# Designing a minibinder against a Microvirga stress protein

The target is a General stress protein 17M-like domain-containing protein from Microvirga, possibly just one domain of it. Every structure and binding effect described here is computed rather than measured.

Target sequence: MTKTVTSLFHSEQHATAAASHLKQAGIPADDIDIWTTPHNLAPLLEDLGVSRTDAHAYAEGVIRGGTVVIVKCDASAVDEVVGILDKEGVLDLDEQQAVWRSEGWEGPVAAEQAGDLTGSSEMARSRTDSTGAEQTEVVVHGRIRIQSRRAERPVQE

Starting binder: SFDYDNMSPEDQEKFEDMMFYMRITEVYGRRIRARPTPSLIETRERNKRQARGLYDYLARKYL

Co-folded model of the target and the binder:
Amino acid sequence: MTKTVTSLFHSEQHATAAASHLKQAGIPADDIDIWTTPHNLAPLLEDLGVSRTDAHAYAEGVIRGGTVVIVKCDASAVDEVVGILDKEGVLDLDEQQAVWRSEGWEGPVAAEQAGDLTGSSEMARSRTDSTGAEQTEVVVHGRIRIQSRRAERPVQE
Amino acid sequence: SFDYDNMSPEDQEKFEDMMFYMRITEVYGRRIRARPTPSLIETRERNKRQARGLYDYLARKYL
Repeated sequence: MTKTVTSLFHSEQHATAAASHLKQAGIPADDIDIWTTPHNLAPLLEDLGVSRTDAHAYAEGVIRGGTVVIVKCDASAVDEVVGILDKEGVLDLDEQQAVWRSEGWEGPVAAEQAGDLTGSSEMARSRTDSTGAEQTEVVVHGRIRIQSRRAERPVQE
Repeated sequence: SFDYDNMSPEDQEKFEDMMFYMRITEVYGRRIRARPTPSLIETRERNKRQARGLYDYLARKYL
């Protein structure tokens, strides 16, 4: 089962160091994405398999100068990937969101509406409404988040 | 000022990024006025520098 391992770093330098260590550990370069530009980032992250809620939070993190790293790997490699990322100064997304909300950020749901700061598309918003359910499960592993497709059907479709 | 339709596709993307950074700078300006924090001030300055850099690049090439 393919997993999407996600993390927010304080800087691009930290993210690049983590990516180098992942490559040295045998993770293909094509399975590592580094994102530093916030314009239209949330829908891009959703397309890469990031949960909708996390995608919007990551986009806010990048606006604030952070860097997102996305790693695709098999479930058997997740613990090794998490260990490598965790050594490179990853931020706690839940702690960051609490600070951001105290500073006027409206949260991932409000940031989604009408492309306020993240540029969410009307098509993506329409599609979510018609399905009625988030299709991505997030497991938090310390400061690292593991995204995987839920094996559940939408209720009443 | 700028003639968007005369820009290369790559530079049109830079122009759109610049406008996004300007919008972010404005939003964070409002947040700072409501409750200033070092984090908000740094974020506004970071995004303002991004917009300025893109403006300077585009102005040198197209103005």

The 63-residue binder sits on the target using two helices and their connecting loop. On helix 1, Asp17, Phe20 and Tyr21 meet the target's Pro38 and His39, while Phe20, Ile24 and Tyr28 gather around target Ile63. Binder Tyr28 and Arg31 engage target Glu60. The binder's loop reaches target Ser102 and Glu103, and helix 2 lies along the target from Ile63 to Gly65.

All substitutions are in the binder. Each variant is compared with the baseline, the best design so far.

## 1. Positions 20, 40 and 46

Combining Phe20 to Trp, Leu40 to Ala and Arg46 to Lys makes predicted binding much weaker. In the baseline, Phe20 rests against target Pro38, His39 and Ile63, Leu40 against target Glu103, and Arg46 against target Gly65. The variant cannot be placed reliably, so its contacts are unknown. We keep the starting design.

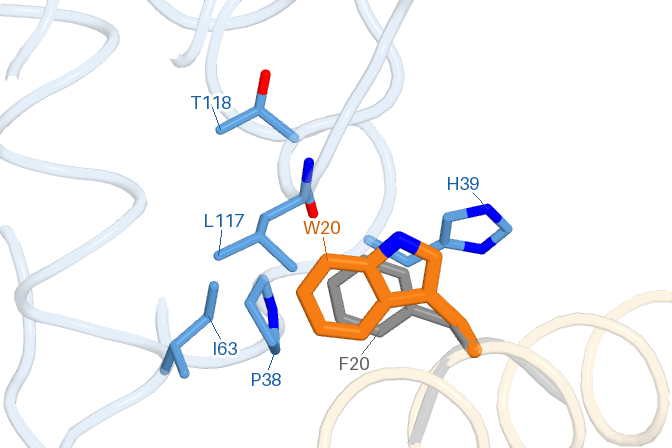
Phe20 to Trp, overlaid on the earlier pose near target Pro38, His39 and Ile63, with the old side chain gray, the new one orange and target residues blue. Dashes in these pictures mark polar contacts in a single prediction; the text goes by what most predictions agree on, which may be fewer bonds.

## 2. Positions 16, 20 and 40

Consider Glu16 to Met, Phe20 to Gln and Leu40 to Phe, which together sharply worsen predicted binding. No dependable pose emerges. Glu16 only grazes target His39, so a likelier cost is trading the Phe20 ring for a polar amide beside nonpolar target Pro38 and Ile63. The baseline stands.

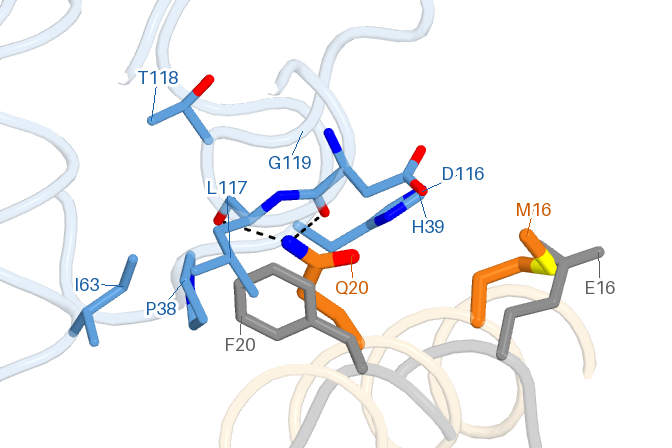
Phe20 to Gln and Glu16 to Met, with target Pro38, His39 and Ile63.

## 3. Positions 23, 28 and 35

For Arg23 to Val, Tyr28 to Trp and Arg35 to Gln, the computed verdict is strongly detrimental. Trp28 still lies against target Ile63 and Arg64 but lacks the tyrosine's hydrogen bonds to target Glu60 and Arg64. Gln35 gives up the bond to the target's Ser102 backbone, and binder Thr37 loses target Glu103. New contacts, including Val23 on target Ala114, apparently cannot compensate. None of these changes is kept.

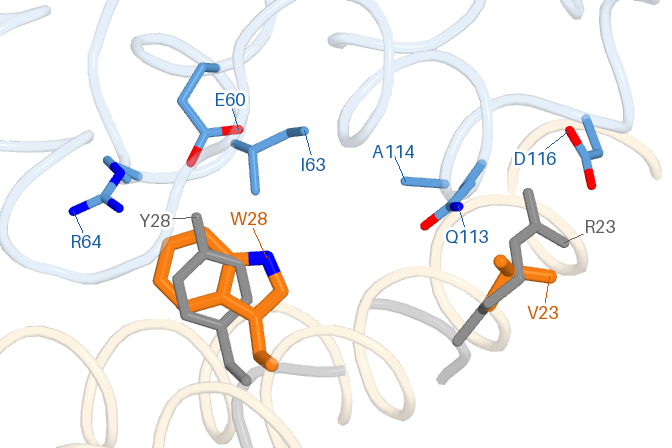
Tyr28 to Trp and Arg23 to Val, with target Glu60, Ile63, Arg64 and Ala114.

## 4. Positions 20, 24 and 27

Swap in Phe20 to Gln, Ile24 to Thr and Val27 to Ile, and the binder is expected to bind far more weakly. The original three form a nonpolar stripe on helix 1 that covers target Pro38, Ile63 and Leu117. Making two of them polar plausibly spoils it, though the pose is too uncertain to tell. The baseline stays.

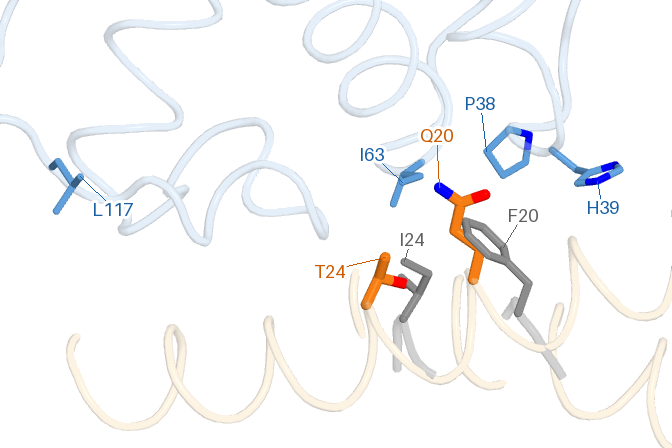
Phe20 to Gln and Ile24 to Thr, with target Pro38, Ile63 and Leu117.

## 5. Positions 20, 24 and 31

With Phe20 to Leu, Ile24 to Leu and Arg31 to Lys, the modelled complex forms much less readily, and we discard the variant. These substitutions preserve nonpolar character and charge, yet leave no reliable pose. Shape may matter too: leucine lacks a flat ring, and lysine lacks the forked tip that suits arginine to its salt bridge with target Glu60.

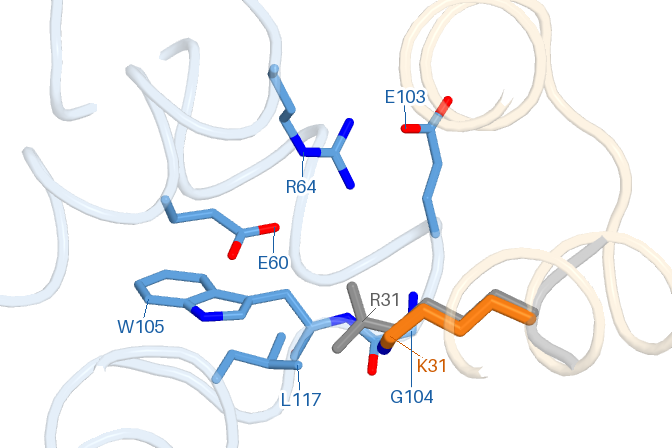
Arg31 to Lys, overlaid on the earlier pose near target Glu60, Arg64 and Gly104.

## 6. Positions 17, 20 and 46

The binder is changed by Asp17 to Leu, Phe20 to Leu and Arg46 to Ile. What follows for predicted binding is severe impairment. Leucine cannot reproduce the side-chain hydrogen bond from Asp17 to target His39, and the neighboring ring goes too. With placement uncertain, the loss cannot be apportioned. The baseline is unchanged.

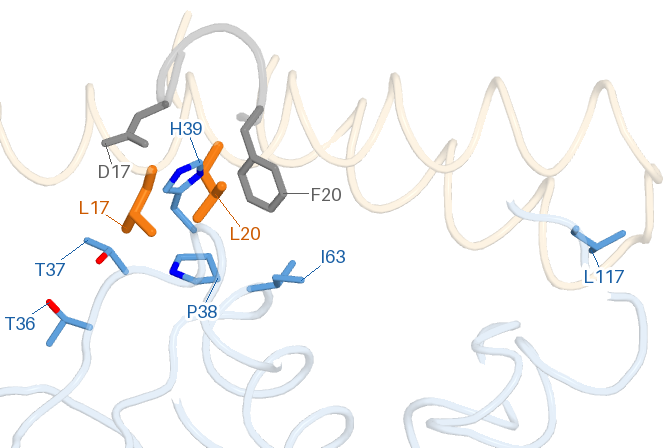
Phe20 to Leu and Asp17 to Leu, with target Pro38, His39 and Ile63.

## 7. Positions 20, 31 and 47

Together, Phe20 to Trp, Arg31 to Lys and Asn47 to Val make computed binding much weaker. Trp20 keeps the phenylalanine's partners. Lys31, however, trades the salt bridge with target Glu60 for a hydrogen bond to the target's Gly104 backbone, and Val47 scarcely reaches target Ile63, whose backbone Asn47 bonds to. Binder Ile24 also loses target Ile63, and binder Thr37 loses target Glu103. The damage looks distributed, and we retain the baseline.

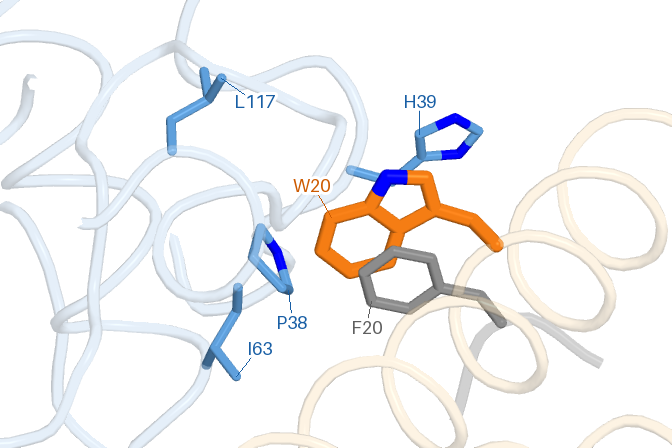
Phe20 to Trp, with target Pro38, His39 and Ile63.

## 8. Positions 24, 31 and 40

Consider Ile24 to Leu, Arg31 to Thr and Leu40 to Phe, a combination predicted to worsen binding greatly. There is no trustworthy pose, but short, neutral threonine cannot replace the Arg31 salt bridge to target Glu60, which may explain part of the loss. The baseline holds.

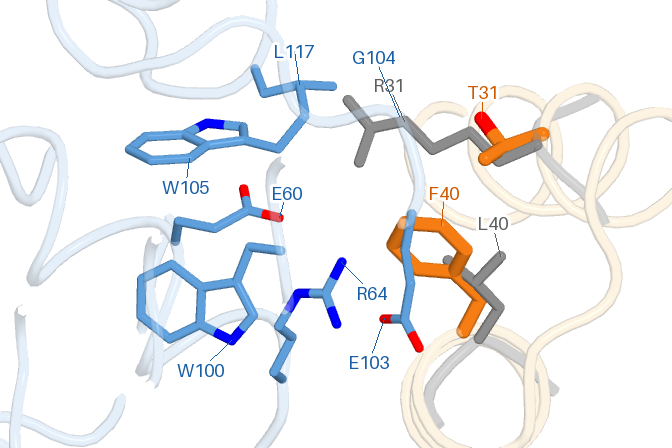
Arg31 to Thr and Leu40 to Phe, overlaid on the earlier pose near target Glu60, Arg64 and Glu103.

## 9. Positions 17, 28 and 31

For Asp17 to Glu, Tyr28 to Met and Arg31 to Glu, the predicted verdict is heavily detrimental. The variant finds no settled position. Both binder partners of target Glu60 are altered: methionine has no hydroxyl to offer, and Glu31 would probably repel it, despite suiting nearby target Arg64. Nothing is carried forward.

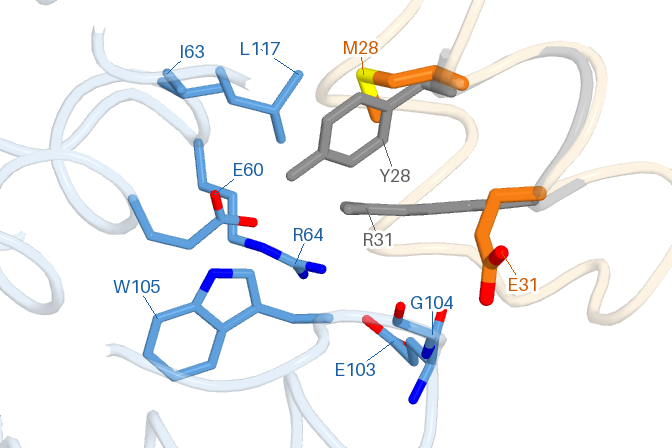
Arg31 to Glu and Tyr28 to Met, overlaid on the earlier pose near target Glu60, Ile63 and Arg64.

## 10. Positions 24, 27 and 35

Introduce Ile24 to Ala, Val27 to Ile and Arg35 to Leu, and we get a far weaker binder in the prediction. Its pose is unresolved. Alanine presumably leaves target Ile63 less covered, and leucine's side chain cannot hydrogen-bond to the target's Ser102 backbone. We stay with the baseline.

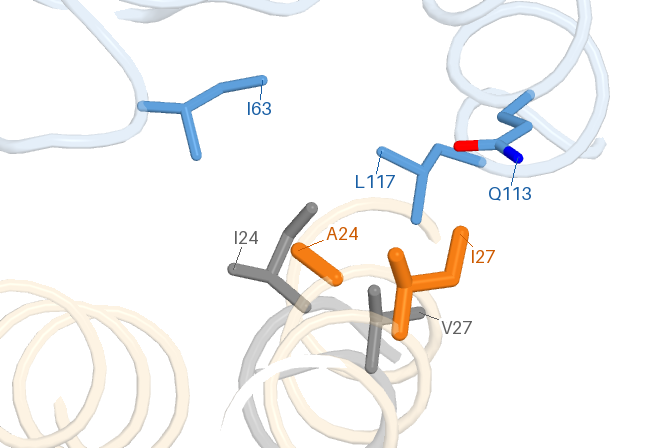
Ile24 to Ala and Val27 to Ile, with target Ile63 and Leu117.

## 11. Positions 16, 23 and 40

After Glu16 to Lys, Arg23 to Ala and Leu40 to Phe, the complex is predicted to form far less readily. Positions 16 and 23 contribute little contact before or after. Phe40 only brushes target Glu103, where leucine sits snugly, while binder Thr37 loses Glu103 and binder Arg31 loses target Gly104. The ring may fit poorly here, though the charge changes could also matter. The baseline remains.

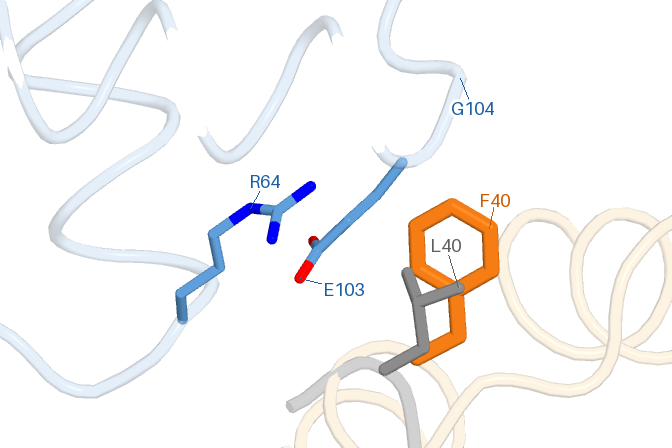
Leu40 to Phe, with target Arg64, Glu103 and Gly104.

## 12. Positions 13, 24 and 47

The binder receives Glu13 to Gln, Ile24 to Phe and Asn47 to Leu. What follows for predicted binding is enhancement. Phe24 keeps target Ile63 and meets target Ala114 in place of Leu117. Leu47 exchanges a hydrogen bond to the Ile63 backbone for nonpolar contact with that residue. Gln13, newly in reach, skims target His39 and Asn40. Better burial of Ile63 is a reasonable inference, but no single substitution can be credited. All three enter the new baseline.

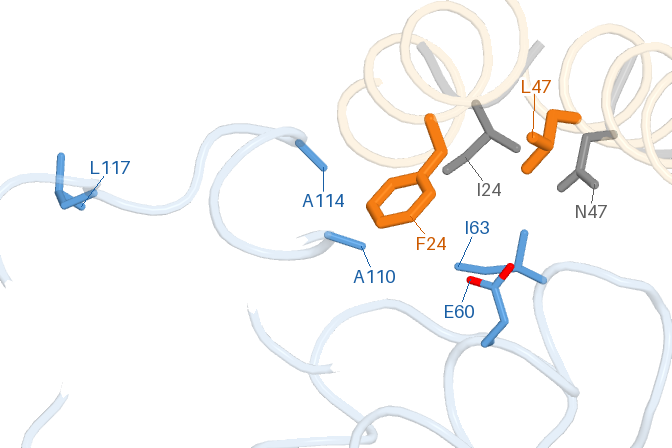
Ile24 to Phe and Asn47 to Leu, with target Ile63, Ala114 and Leu117.

## 13. Positions 21, 28 and 31

Combining Tyr21 to Glu, Tyr28 to His and Arg31 to Met makes expected binding much weaker. No convincing pose remains. The substitutions remove the ring lying on target Pro38 and both the hydroxyl and the positive charge facing target Glu60, any of which could be costly. Variant 12 remains the baseline.

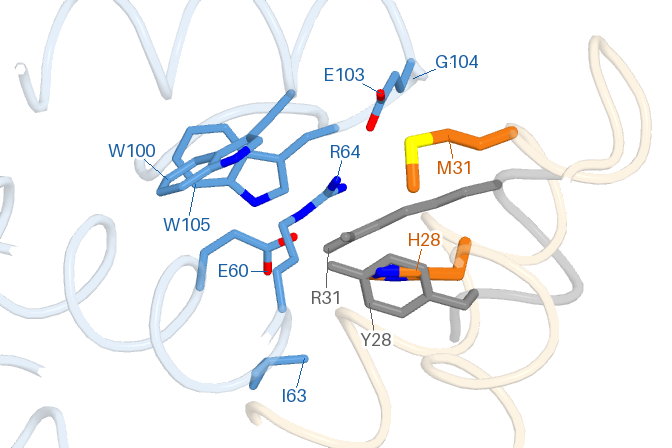
Arg31 to Met and Tyr28 to His, with target Glu60, Arg64 and Trp105.

## 14. Positions 20, 43 and 47

Consider Phe20 to Lys, Thr43 to Gln and Leu47 to Asp, which markedly worsen modelled binding. All three baseline residues touch target Ile63. The new arrangement is uncertain, but charged and polar groups are costly to bury against a hydrocarbon side chain. We set the variant aside.

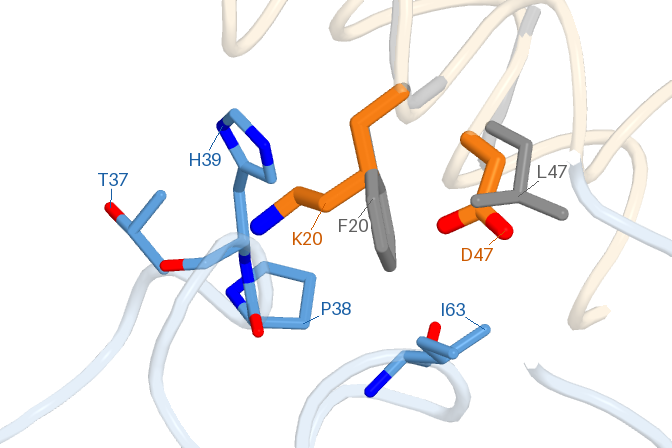
Phe20 to Lys and Leu47 to Asp, overlaid on the earlier pose near target Pro38, His39 and Ile63.

## 15. Positions 17, 21 and 30

For Asp17 to Glu, Tyr21 to His and Arg30 to Leu, the computed verdict is strongly detrimental. Glu17 keeps the charge but loses the hydrogen bond to target His39. His21 makes only glancing contact with target Pro38, and Leu30 drops a faint contact with target Gln113. Precise fit at the target's Pro38 and His39 loop seems to matter. The baseline is kept.

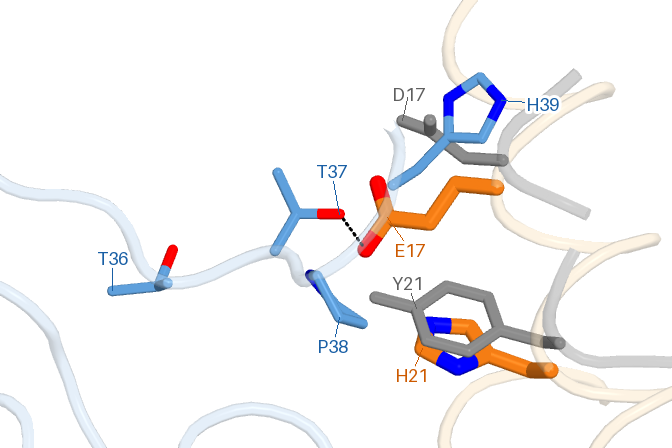
Asp17 to Glu and Tyr21 to His, with target Thr37, Pro38 and His39.

## 16. Positions 2, 15 and 50

Swap in Phe2 to Leu, Phe15 to Tyr and Gln50 to Met, and the result is a stronger predicted binder. These positions lie in the opening loop, helix 1 and helix 2, respectively. None touches the target consistently before or after, so contacts do not explain the gain, although an effect on the binder's own fold is possible. This variant becomes the baseline.

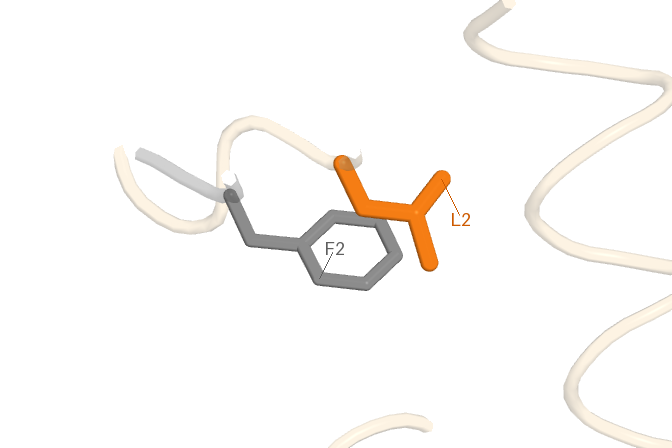
Phe2 to Leu, with no target residue close enough to be drawn.

## 17. Positions 24, 28 and 39

With Phe24 to Met, Tyr28 to Met and Ser39 to Tyr, the modelled complex forms much less readily. Met24 still meets target Ile63, but Met28 loses the hydrogen bonds to target Glu60 and Arg64 and most of its packing. Tyr39 gains contacts, including a hydrogen bond to target Trp100, while surrendering serine's bond to Arg64. Binder Thr43 loses Ile63. Gains at the edge apparently cannot offset a loosened center, and variant 16 stays the baseline.

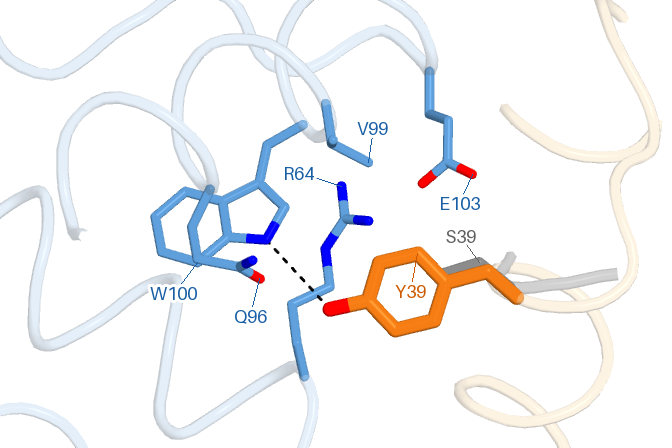
Ser39 to Tyr, with target Arg64, Val99, Trp100 and Glu103.

## 18. Positions 16, 20 and 40

The binder takes Glu16 to Pro, Phe20 to Leu and Leu40 to Met. What follows for computed binding is a large impairment, with no credible pose. Proline may disrupt helix 1 just one turn from position 20, which also loses the ring facing target Pro38, His39 and Ile63. The baseline stands.

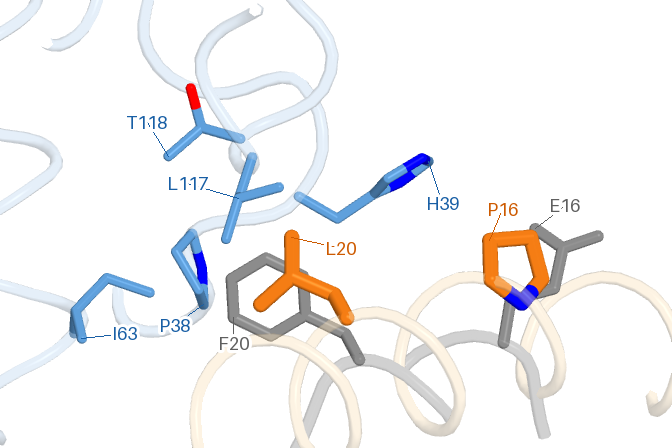
Phe20 to Leu and Glu16 to Pro, with target Pro38, His39 and Ile63.

## 19. Positions 20, 28 and 35

Together, Phe20 to Arg, Tyr28 to Lys and Arg35 to His make predicted binding far weaker. The variant's placement is unreliable. Two rings flanking target Ile63 become flexible, charged chains, probably a poor cover for it, and histidine may be too short to reach target Ser102. The baseline is retained.

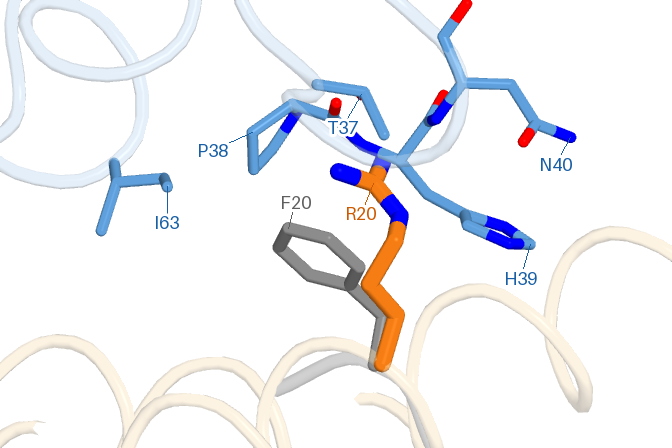
Phe20 to Arg, overlaid on the earlier pose near target Pro38, His39 and Ile63.

## What this target wants

The best design is variant 16, which has a confidently modelled interface and is predicted to bind better than the start. It carries Phe2 to Leu, Glu13 to Gln, Phe15 to Tyr, Ile24 to Phe, Asn47 to Leu and Gln50 to Met.

Final binder: SLDYDNMSPEDQQKYEDMMFYMRFTEVYGRRIRARPTPSLIETRERLKRMARGLYDYLARKYL

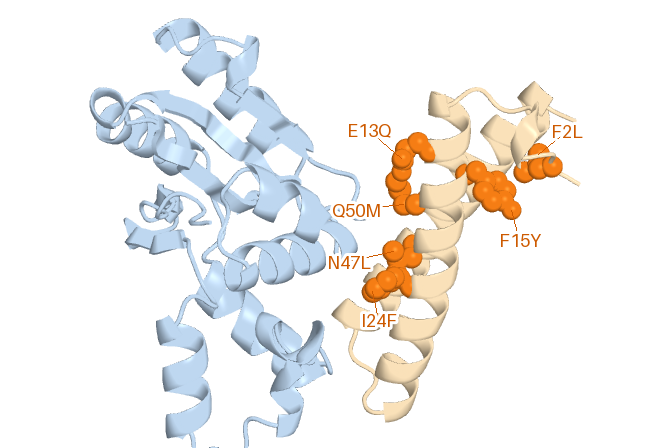
The whole final complex, with the target pale blue, the binder pale orange and side chains that differ from the start as orange spheres.

Substitutions always come in threes, so preferences at single positions are inferences. The predictions favor enclosing target Ile63 with binder Phe20, Phe24, Tyr28, Thr43 and Leu47, a largely aromatic and nonpolar set. At target Pro38 and His39, they favor binder rings at 20 and 21 and a short acid at 17.

Around this core, the predictions favor specific polar partners. Binder Tyr28 hydrogen-bonds to target Glu60 and Arg64, and binder Arg31 forms a salt bridge with Glu60. Binder Ser39 bonds to target Arg64, binder Arg35 and Arg46 bond to the target backbone at Ser102 and Ile63, and binder Thr37 and Leu40 hold target Glu103.

The predictions disfavor small or charged side chains around target Ile63, and changes that pull binder Thr37 from target Glu103. They also argue against replacing binder Phe20, Tyr28, Arg31 or Leu40: every variant altering one of these has much weaker predicted binding, even when the replacement is chemically similar.